Editing a nanobody against methylglyoxal synthase

Our target is methylglyoxal synthase, a bacterial enzyme that makes methylglyoxal from dihydroxyacetone phosphate. The site we are looking at spans strands of the enzyme and the loops and helix residues beside them.

The target sequence is: MNIALVAHDNLKHDIIEWALFNKGTLQKHVIYATGTTGRLLQEKGFGVHCLKSGPLGGDQQIGAMIAEGKLDILFFFVDPMAQQPHEPDITALRRICDTYRIPIATNRQTADFIISSPLFEGYIHELPDWSKYQNRKL

The starting nanobody, 114 residues long, is: DVQLQESGGGLVQAGGSLRLSCAASGSLSSFDHTGWWRQAPGKEREFVARILRDGSTLLADSVKGRFTISIDSAENTLALQMNRLKPEDTAVYYCFAWDRREYWGQGTQVTVSS

Here is the predicted structure of the unmutated complex.
Amino acid sequence: MNIALVAHDNLKHDIIEWALFNKGTLQKHVIYATGTTGRLLQEKGFGVHCLKSGPLGGDQQIGAMIAEGKLDILFFFVDPMAQQPHEPDITALRRICDTYRIPIATNRQTADFIISSPLFEGYIHELPDWSKYQNRKL
Amino acid sequence: DVQLQESGGGLVQAGGSLRLSCAASGSLSSFDHTGWWRQAPGKEREFVARILRDGSTLLADSVKGRFTISIDSAENTLALQMNRLKPEDTAVYYCFAWDRREYWGQGTQVTVSS
Repeated sequence: MNIALVAHDNLKHDIIEWALFNKGTLQKHVIYATGTTGRLLQEKGFGVHCLKSGPLGGDQQIGAMIAEGKLDILFFFVDPMAQQPHEPDITALRRICDTYRIPIATNRQTADFIISSPLFEGYIHELPDWSKYQNRKL
Repeated sequence: DVQLQESGGGLVQAGGSLRLSCAASGSLSSFDHTGWWRQAPGKEREFVARILRDGSTLLADSVKGRFTISIDSAENTLALQMNRLKPEDTAVYYCFAWDRREYWGQGTQVTVSS
């Protein structure tokens, strides 16, 4: 599976601790992370492909991966009090996840349910068929 | 069912080199990704190197600049070139492949003496 890890600034410590706790499970998969999160995980010996930081287009890279069928699960630890313009945009990523039926966890508790599920190992992402929408008369 | 078999392990002096190979019963190009992991005595199995279907590679920071991962399509083998070996590289090295599920080799012992 291709898995992305994203966090708002105040939750970067939390997602790093979560990823390290689940390292045995996560490291079997291709892991992507944005900016500083990716670099910090690499420094902890985590096998991660670093994407750009949020301000430099990391969110857009993840959105593109979802649209191209190249991402299977998104872990995005959201700070509900985040007011910074440079913070990753959860609204746009959630919408594209729903469009392509990508499981998303926006907090640690949801992430724990996803990663501990019997469905996690061997998960096959089925792309939805949007041909009726694409071929609609305007 | 996919079978993975490692070879090329052994005893080597610090600063030496080894080349590990992994043969697969199926085409290596059909996997989403393949790689190498290692387990030192009393430690958890740890990531060493990965190669994706598009040929892009990732190495653990501890081996970066010393190890190289590659696929030989003609031989259908995954290779790990290990240079400037250190005693801390002593471990059992496992071949790993992913295609809808995990596949592991039996492991090959690498021992680096000081």

The structures and binding outcomes I describe are all computed, not measured. Numbering runs sequentially along each chain and follows no antibody scheme.

At the start, the binder's H33 and R50 hydrogen-bond to the target's backbone from Q27 to H29. Binder W37, F96, W98 and E102 gather around that same stretch. Binder F47, L52 and L58 between them cover target V30 and G47 to H49, while binder R100 reaches target I124. This design is the current lead as we begin, and each mutant is made from the lead and compared with it.

We start in CDR1. I'd call H33W a heavy loser for predicted binding. The histidine hydrogen-bonds to the backbone of target K28 and rests against H29 and V30. With tryptophan, the binder has no reliable placement, so I infer that the larger ring fits this spot poorly.

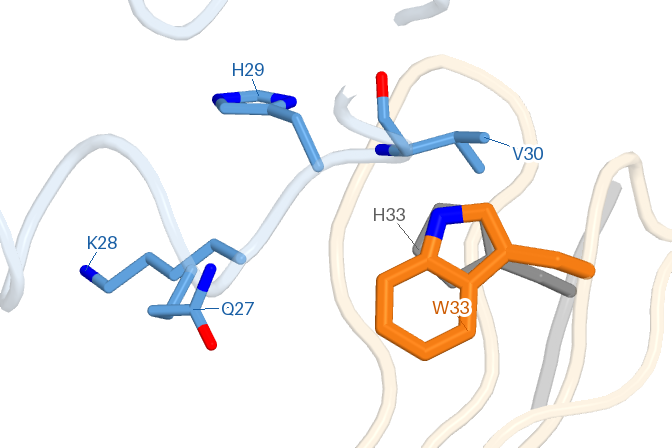
H33W is shown beside target Q27, K28, H29 and V30, with the old side chain gray, the new one orange and the target's residues blue. Throughout, dashed lines are the polar contacts of just the one model drawn; only those that persist from model to model count as bonds in the text.

The thing to know about L52Q, in CDR2, is that it strengthens the predicted interaction. Leucine lies against target V30 and H49. Glutamine keeps the V30 contact and hydrogen-bonds to H49, while binder W98 picks up target K28. An amide seems to suit this partly polar patch, and this mutant becomes the current lead.

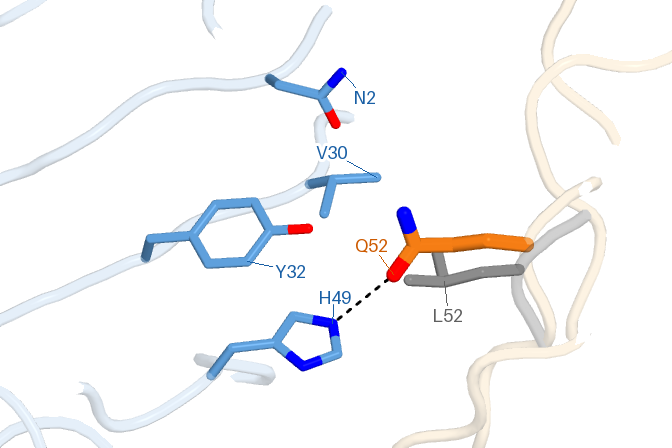
L52Q is shown with target N2, V30, Y32 and H49.

Next we evaluate R100I in CDR3. This mutant is predicted to bind far more weakly than the current lead. Arginine leans on target I124, which might seem a natural partner for isoleucine, yet no convincing complex emerges. Matching a hydrophobic neighbour is apparently not enough.

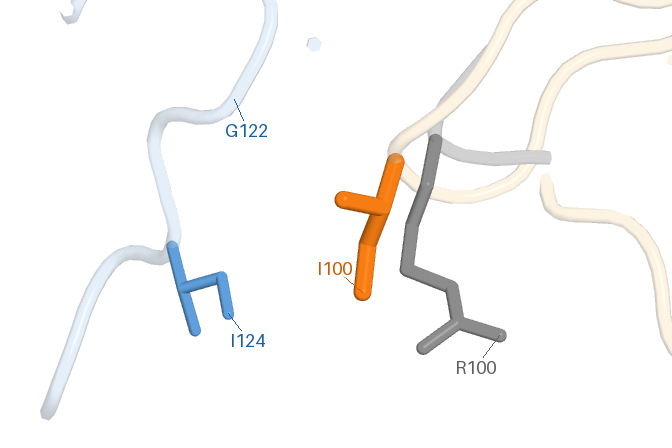
R100I is shown with target G122 and I124.

The Q52E+W98E mutant is expected to bind much less avidly than the current lead. It replaces both the amide bonded to target H49 and the ring lying on target K28 and H29, and its docking is uncertain. Burying new negative charges may be costly, but we cannot divide the blame between the edits.

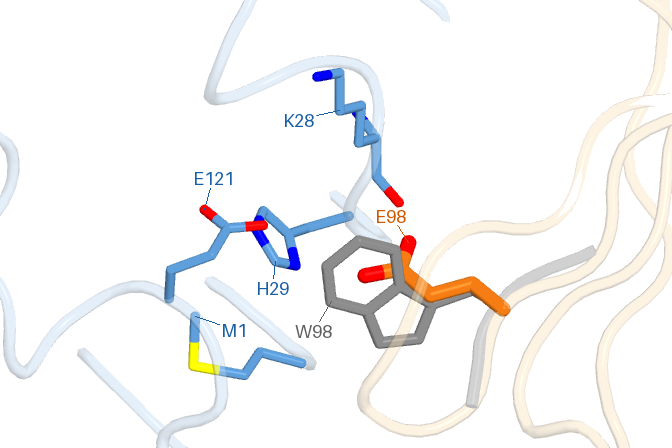
W98E is laid onto the earlier design's pose, beside target M1, K28, H29 and E121.

Relative to the current lead, H33R+T57S greatly weakens the modelled association. Binder T57, in CDR2, only grazes target H49, whereas H33 holds the backbone of target K28. The mutant has no trustworthy pose. I suspect that position 33 again resists a larger residue, though neither edit is tested alone.

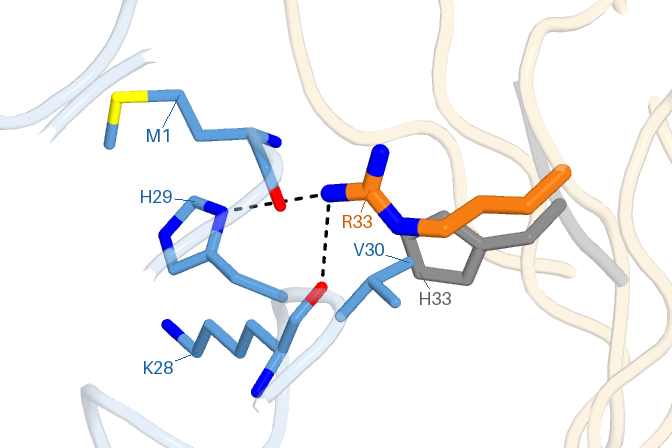
H33R is shown with target M1, K28, H29 and V30.

If we make L58K, the current lead is expected to remain the better binder by far. This CDR2 leucine lies across target G47, V48 and H49, and with lysine the binder finds no clear position. A flexible, charged side chain is probably a poor substitute for that nonpolar packing.

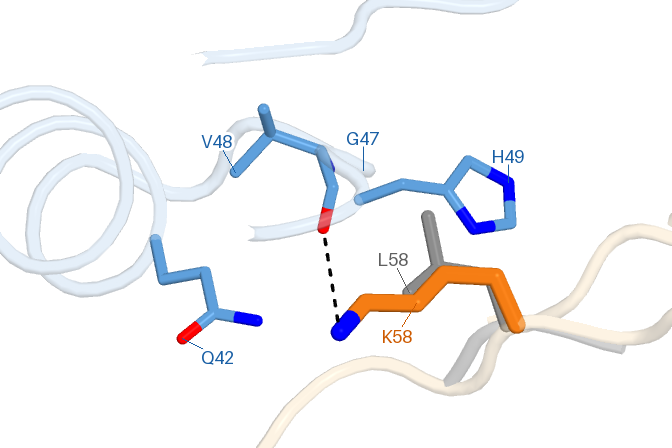
L58K is shown with target Q42, G47, V48 and H49.

Staying in CDR2, I'd call R50S a loser for predicted binding. Arginine hydrogen-bonds to the backbone of target Q27 and H29 and touches V30. The mutant still docks, but serine makes no lasting contact with the target, presumably because it is too short to span the gap.

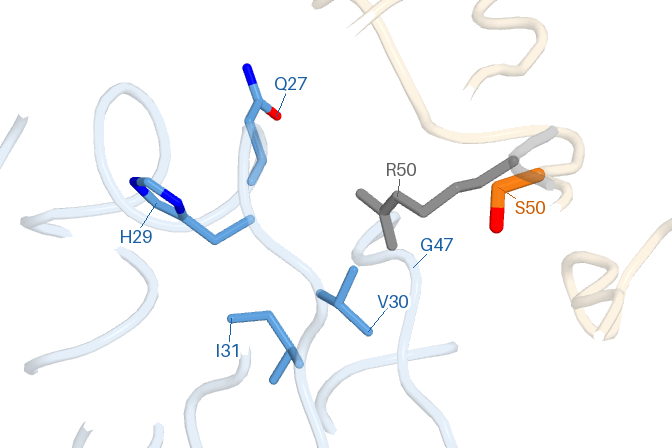
R50S is shown with target Q27, H29, V30, I31 and G47.

The thing to know about R100T is that it weakens the computed interaction, though less severely than isoleucine does. Threonine sits against target I124, as arginine does, so the contacts don't explain the loss. We keep arginine.

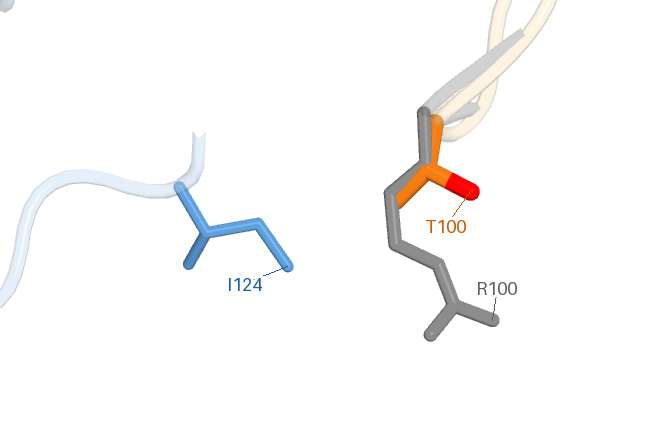
R100T is shown with target I124.

Now we evaluate Q52F+L58M. This mutant is predicted to bind much more weakly than the current lead, and has no dependable placement. Phenylalanine cannot make glutamine's hydrogen bond to target H49, and methionine puts a more flexible chain where leucine covers target G47 to H49. Either edit, or both, could be responsible.

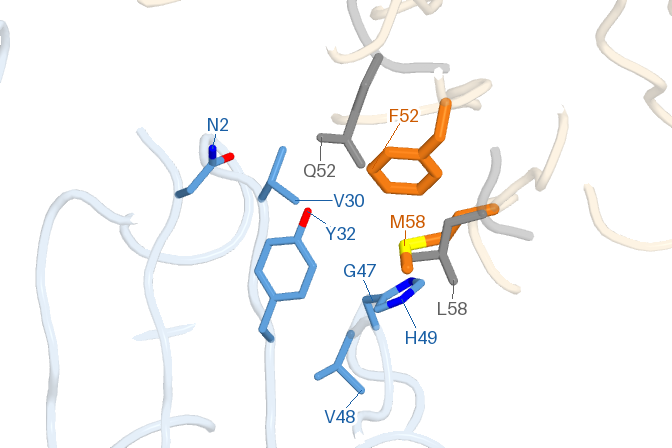
Q52F+L58M is shown with target N2, V30, Y32, G47, V48 and H49.

The F96Q mutant is expected to bind far less avidly than the current lead. This CDR3 phenylalanine rests on target K28, and with glutamine the arrangement of the complex becomes doubtful. Lysine carries its charge at the end of a hydrocarbon chain, and I infer that a broad ring covers that chain better than an amide can.

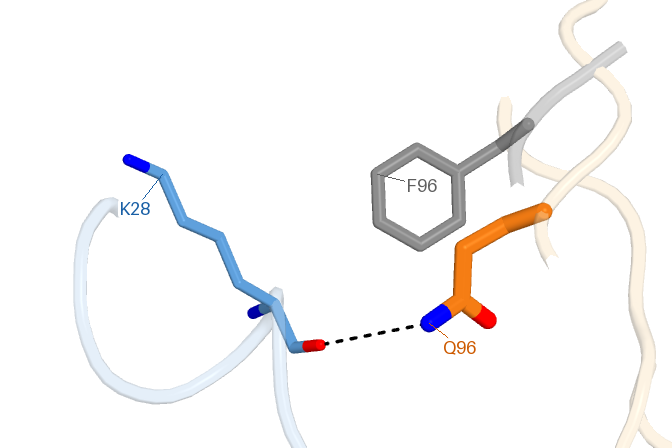
F96Q is shown with target K28.

Relative to the current lead, R50I+L58I strengthens the predicted association. Binder I50 gives up arginine's backbone hydrogen bonds and merely brushes target V30, while I58 still covers target G47, V48 and H49. The new contacts appear elsewhere: binder D32 bonds to the backbone of target M1, binder F47 meets target F46, and binder Q52 bonds to target N2. Meanwhile, binder H33 loses touch with target H29. I infer that the interface settles into a better overall fit, though neither edit can take the credit alone. Both are carried forward.

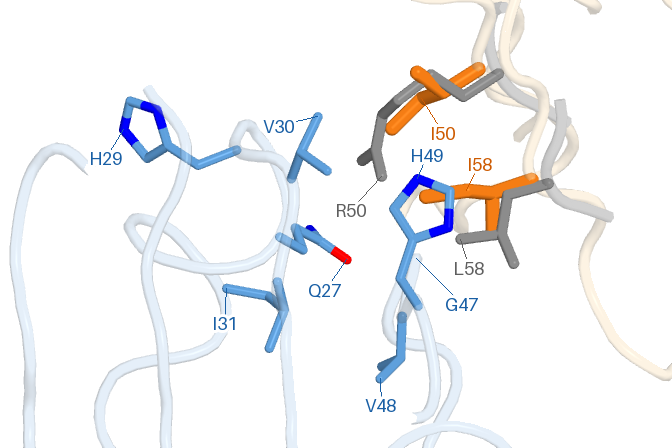
R50I+L58I is shown with target Q27, H29, V30, I31, G47, V48 and H49.

If we make Q52Y, the current lead is predicted to stay well ahead as a binder. By now, glutamine hydrogen-bonds to target N2, Y32 and H49 while lying against V30. Tyrosine leaves us without a credible complex. Its hydroxyl can form hydrogen bonds too, but at the far end of a bulky ring it is probably misplaced for these partners.

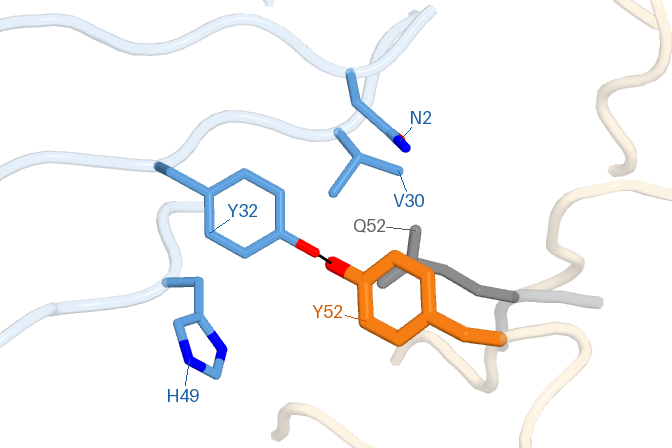
Q52Y is shown with target N2, V30, Y32 and H49.

I'd call Q52L, a return to the starting residue, a big loser for modelled binding. Leucine's side chain cannot hydrogen-bond to target N2, Y32 or H49, and the mutant docks unreliably. The starting design does dock with leucine here, so the interface may have come to depend more on glutamine since the edits at positions 50 and 58.

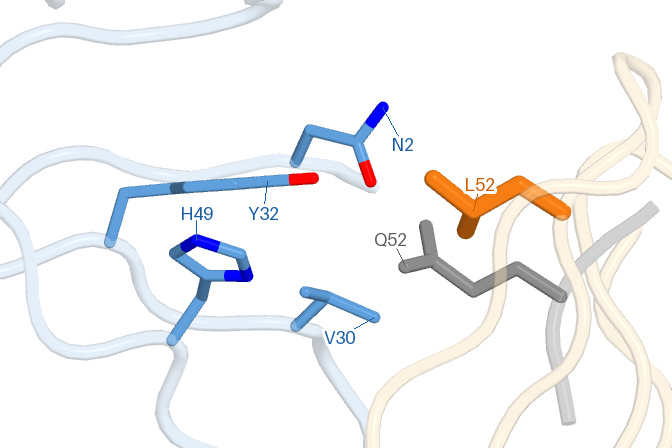
Q52L is shown with target N2, V30, Y32 and H49.

The thing to know about I50F is that it strengthens the computed interaction. Where isoleucine only skims target V30, phenylalanine lies against both K28 and G47. The larger ring seems to fill the space between the two main stretches of the site, with no need for a hydrogen bond. This mutant becomes the current lead.

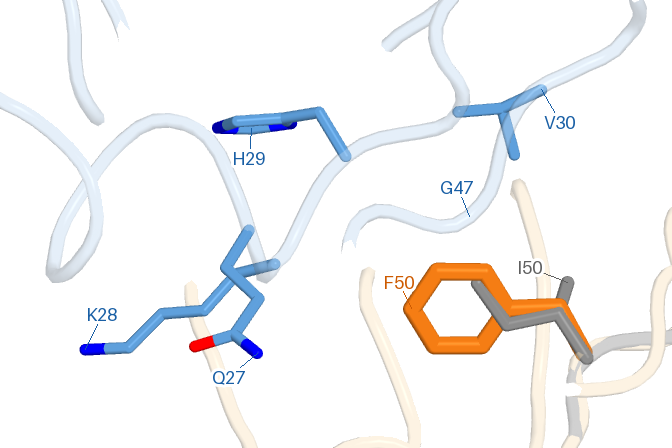
I50F is shown with target Q27, K28, H29, V30 and G47.

Back in CDR3, we evaluate R101G. This mutant is predicted to bind about as strongly as the current lead. Arginine has no consistent partner on the target, and glycine only just reaches target E121, so there is apparently little to lose or gain. The lead keeps its arginine.

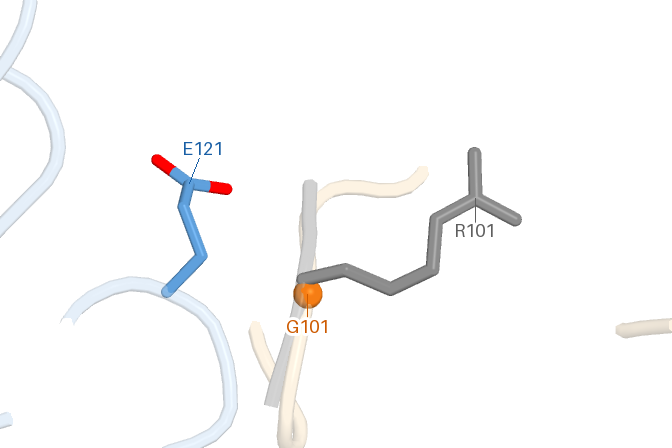
R101G is shown with target E121.

The W98V mutant is expected to bind much less avidly than the current lead. This CDR3 tryptophan spreads over target K28 and H29, and with valine the binder has no well-defined seat. A small branched side chain probably cannot replace that broad surface, nonpolar though it is. Loss of the ring may also have contributed to the Q52E+W98E result.

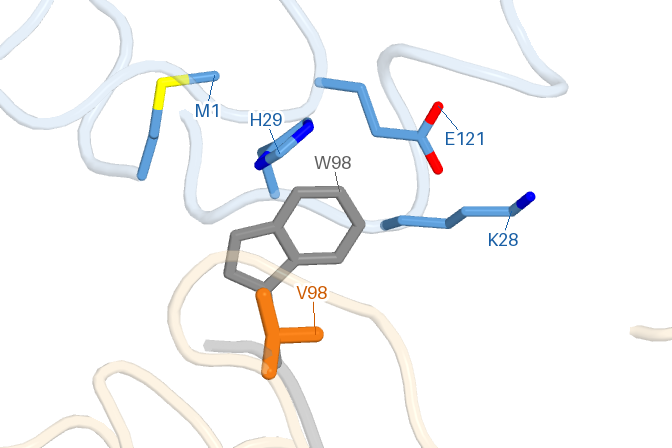
W98V is laid onto the earlier design's pose, beside target M1, K28, H29 and E121.

Relative to the current lead, F50R+E102D weakens the modelled association. Arginine trades the ring's packing for hydrogen bonds to the backbone of target H29 and G47 and a contact with V30. In CDR3, aspartate keeps glutamate's salt bridge to target K28. Binder H33 regains target H29, but binder D32, W37 and F47 let go of target M1, K28 and F46, respectively. Those losses may outweigh the new bonds, though we cannot separate the two edits.

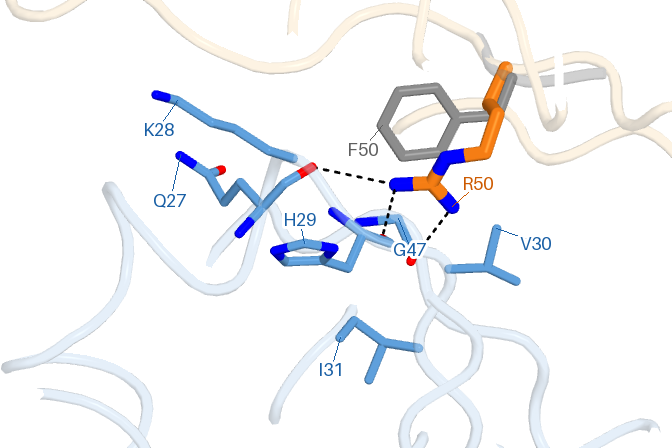
F50R is shown with target Q27, K28, H29, V30, I31 and G47.

If we make D32E+F50R, the current lead is expected to remain the better binder. In CDR1, glutamate behaves like aspartate, bonding to the backbone of target M1 and sitting near the like charge of target D72. Arginine again bonds to the backbone of target H29 and G47, while binder W37, F47 and Q52 lose target K28, F46 and N2, respectively. Both mutants with F50R shed the same framework contacts, which makes me suspect the arginine, although that edit is never made alone.

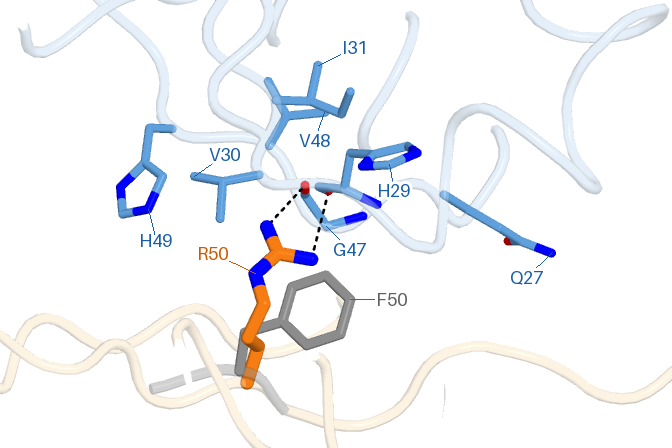
F50R is shown with target Q27, H29, V30, I31, G47, V48 and H49.

The best design overall carries R50F+L52Q+L58I. It is predicted to bind far better than the starting nanobody, and its interface is modelled with confidence.

Its sequence is: DVQLQESGGGLVQAGGSLRLSCAASGSLSSFDHTGWWRQAPGKEREFVAFIQRDGSTILADSVKGRFTISIDSAENTLALQMNRLKPEDTAVYYCFAWDRREYWGQGTQVTVSS

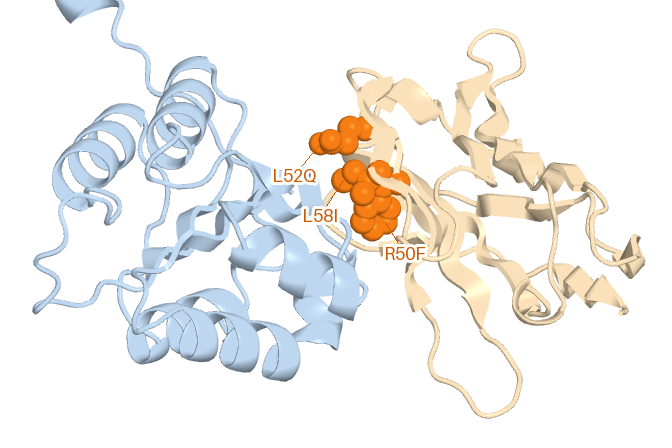
The whole final complex is shown with the target pale blue, the binder pale orange and the side chains that differ from the start as orange spheres.

So what does this target want from a binder? The predictions favor surrounding target K28. Binder W37, F50, F96 and W98 supply aromatic surfaces, E102 pairs with its charge, and H33 holds its backbone. Keep the rings at binder positions 96 and 98, and avoid swapping the histidine at 33 for something larger.

In CDR2, the predictions favor phenylalanine at 50 to span target K28 and G47, and glutamine at 52 to hydrogen-bond with target N2, Y32 and H49. At 58 they favor a branched, nonpolar side chain over target G47 to H49, with binder F47 covering target F46 and G47 nearby. Avoid a residue as short as serine at 50, leucine or an aromatic ring at 52, and lysine at 58.

Finally, the predictions favor keeping binder R100 against target I124, for reasons the contacts leave unclear, while its neighbour R101 tolerates glycine. And judge each edit by the whole interface, because here the design with the best predicted binding gives up hydrogen bonds at position 50 and gains contacts around it.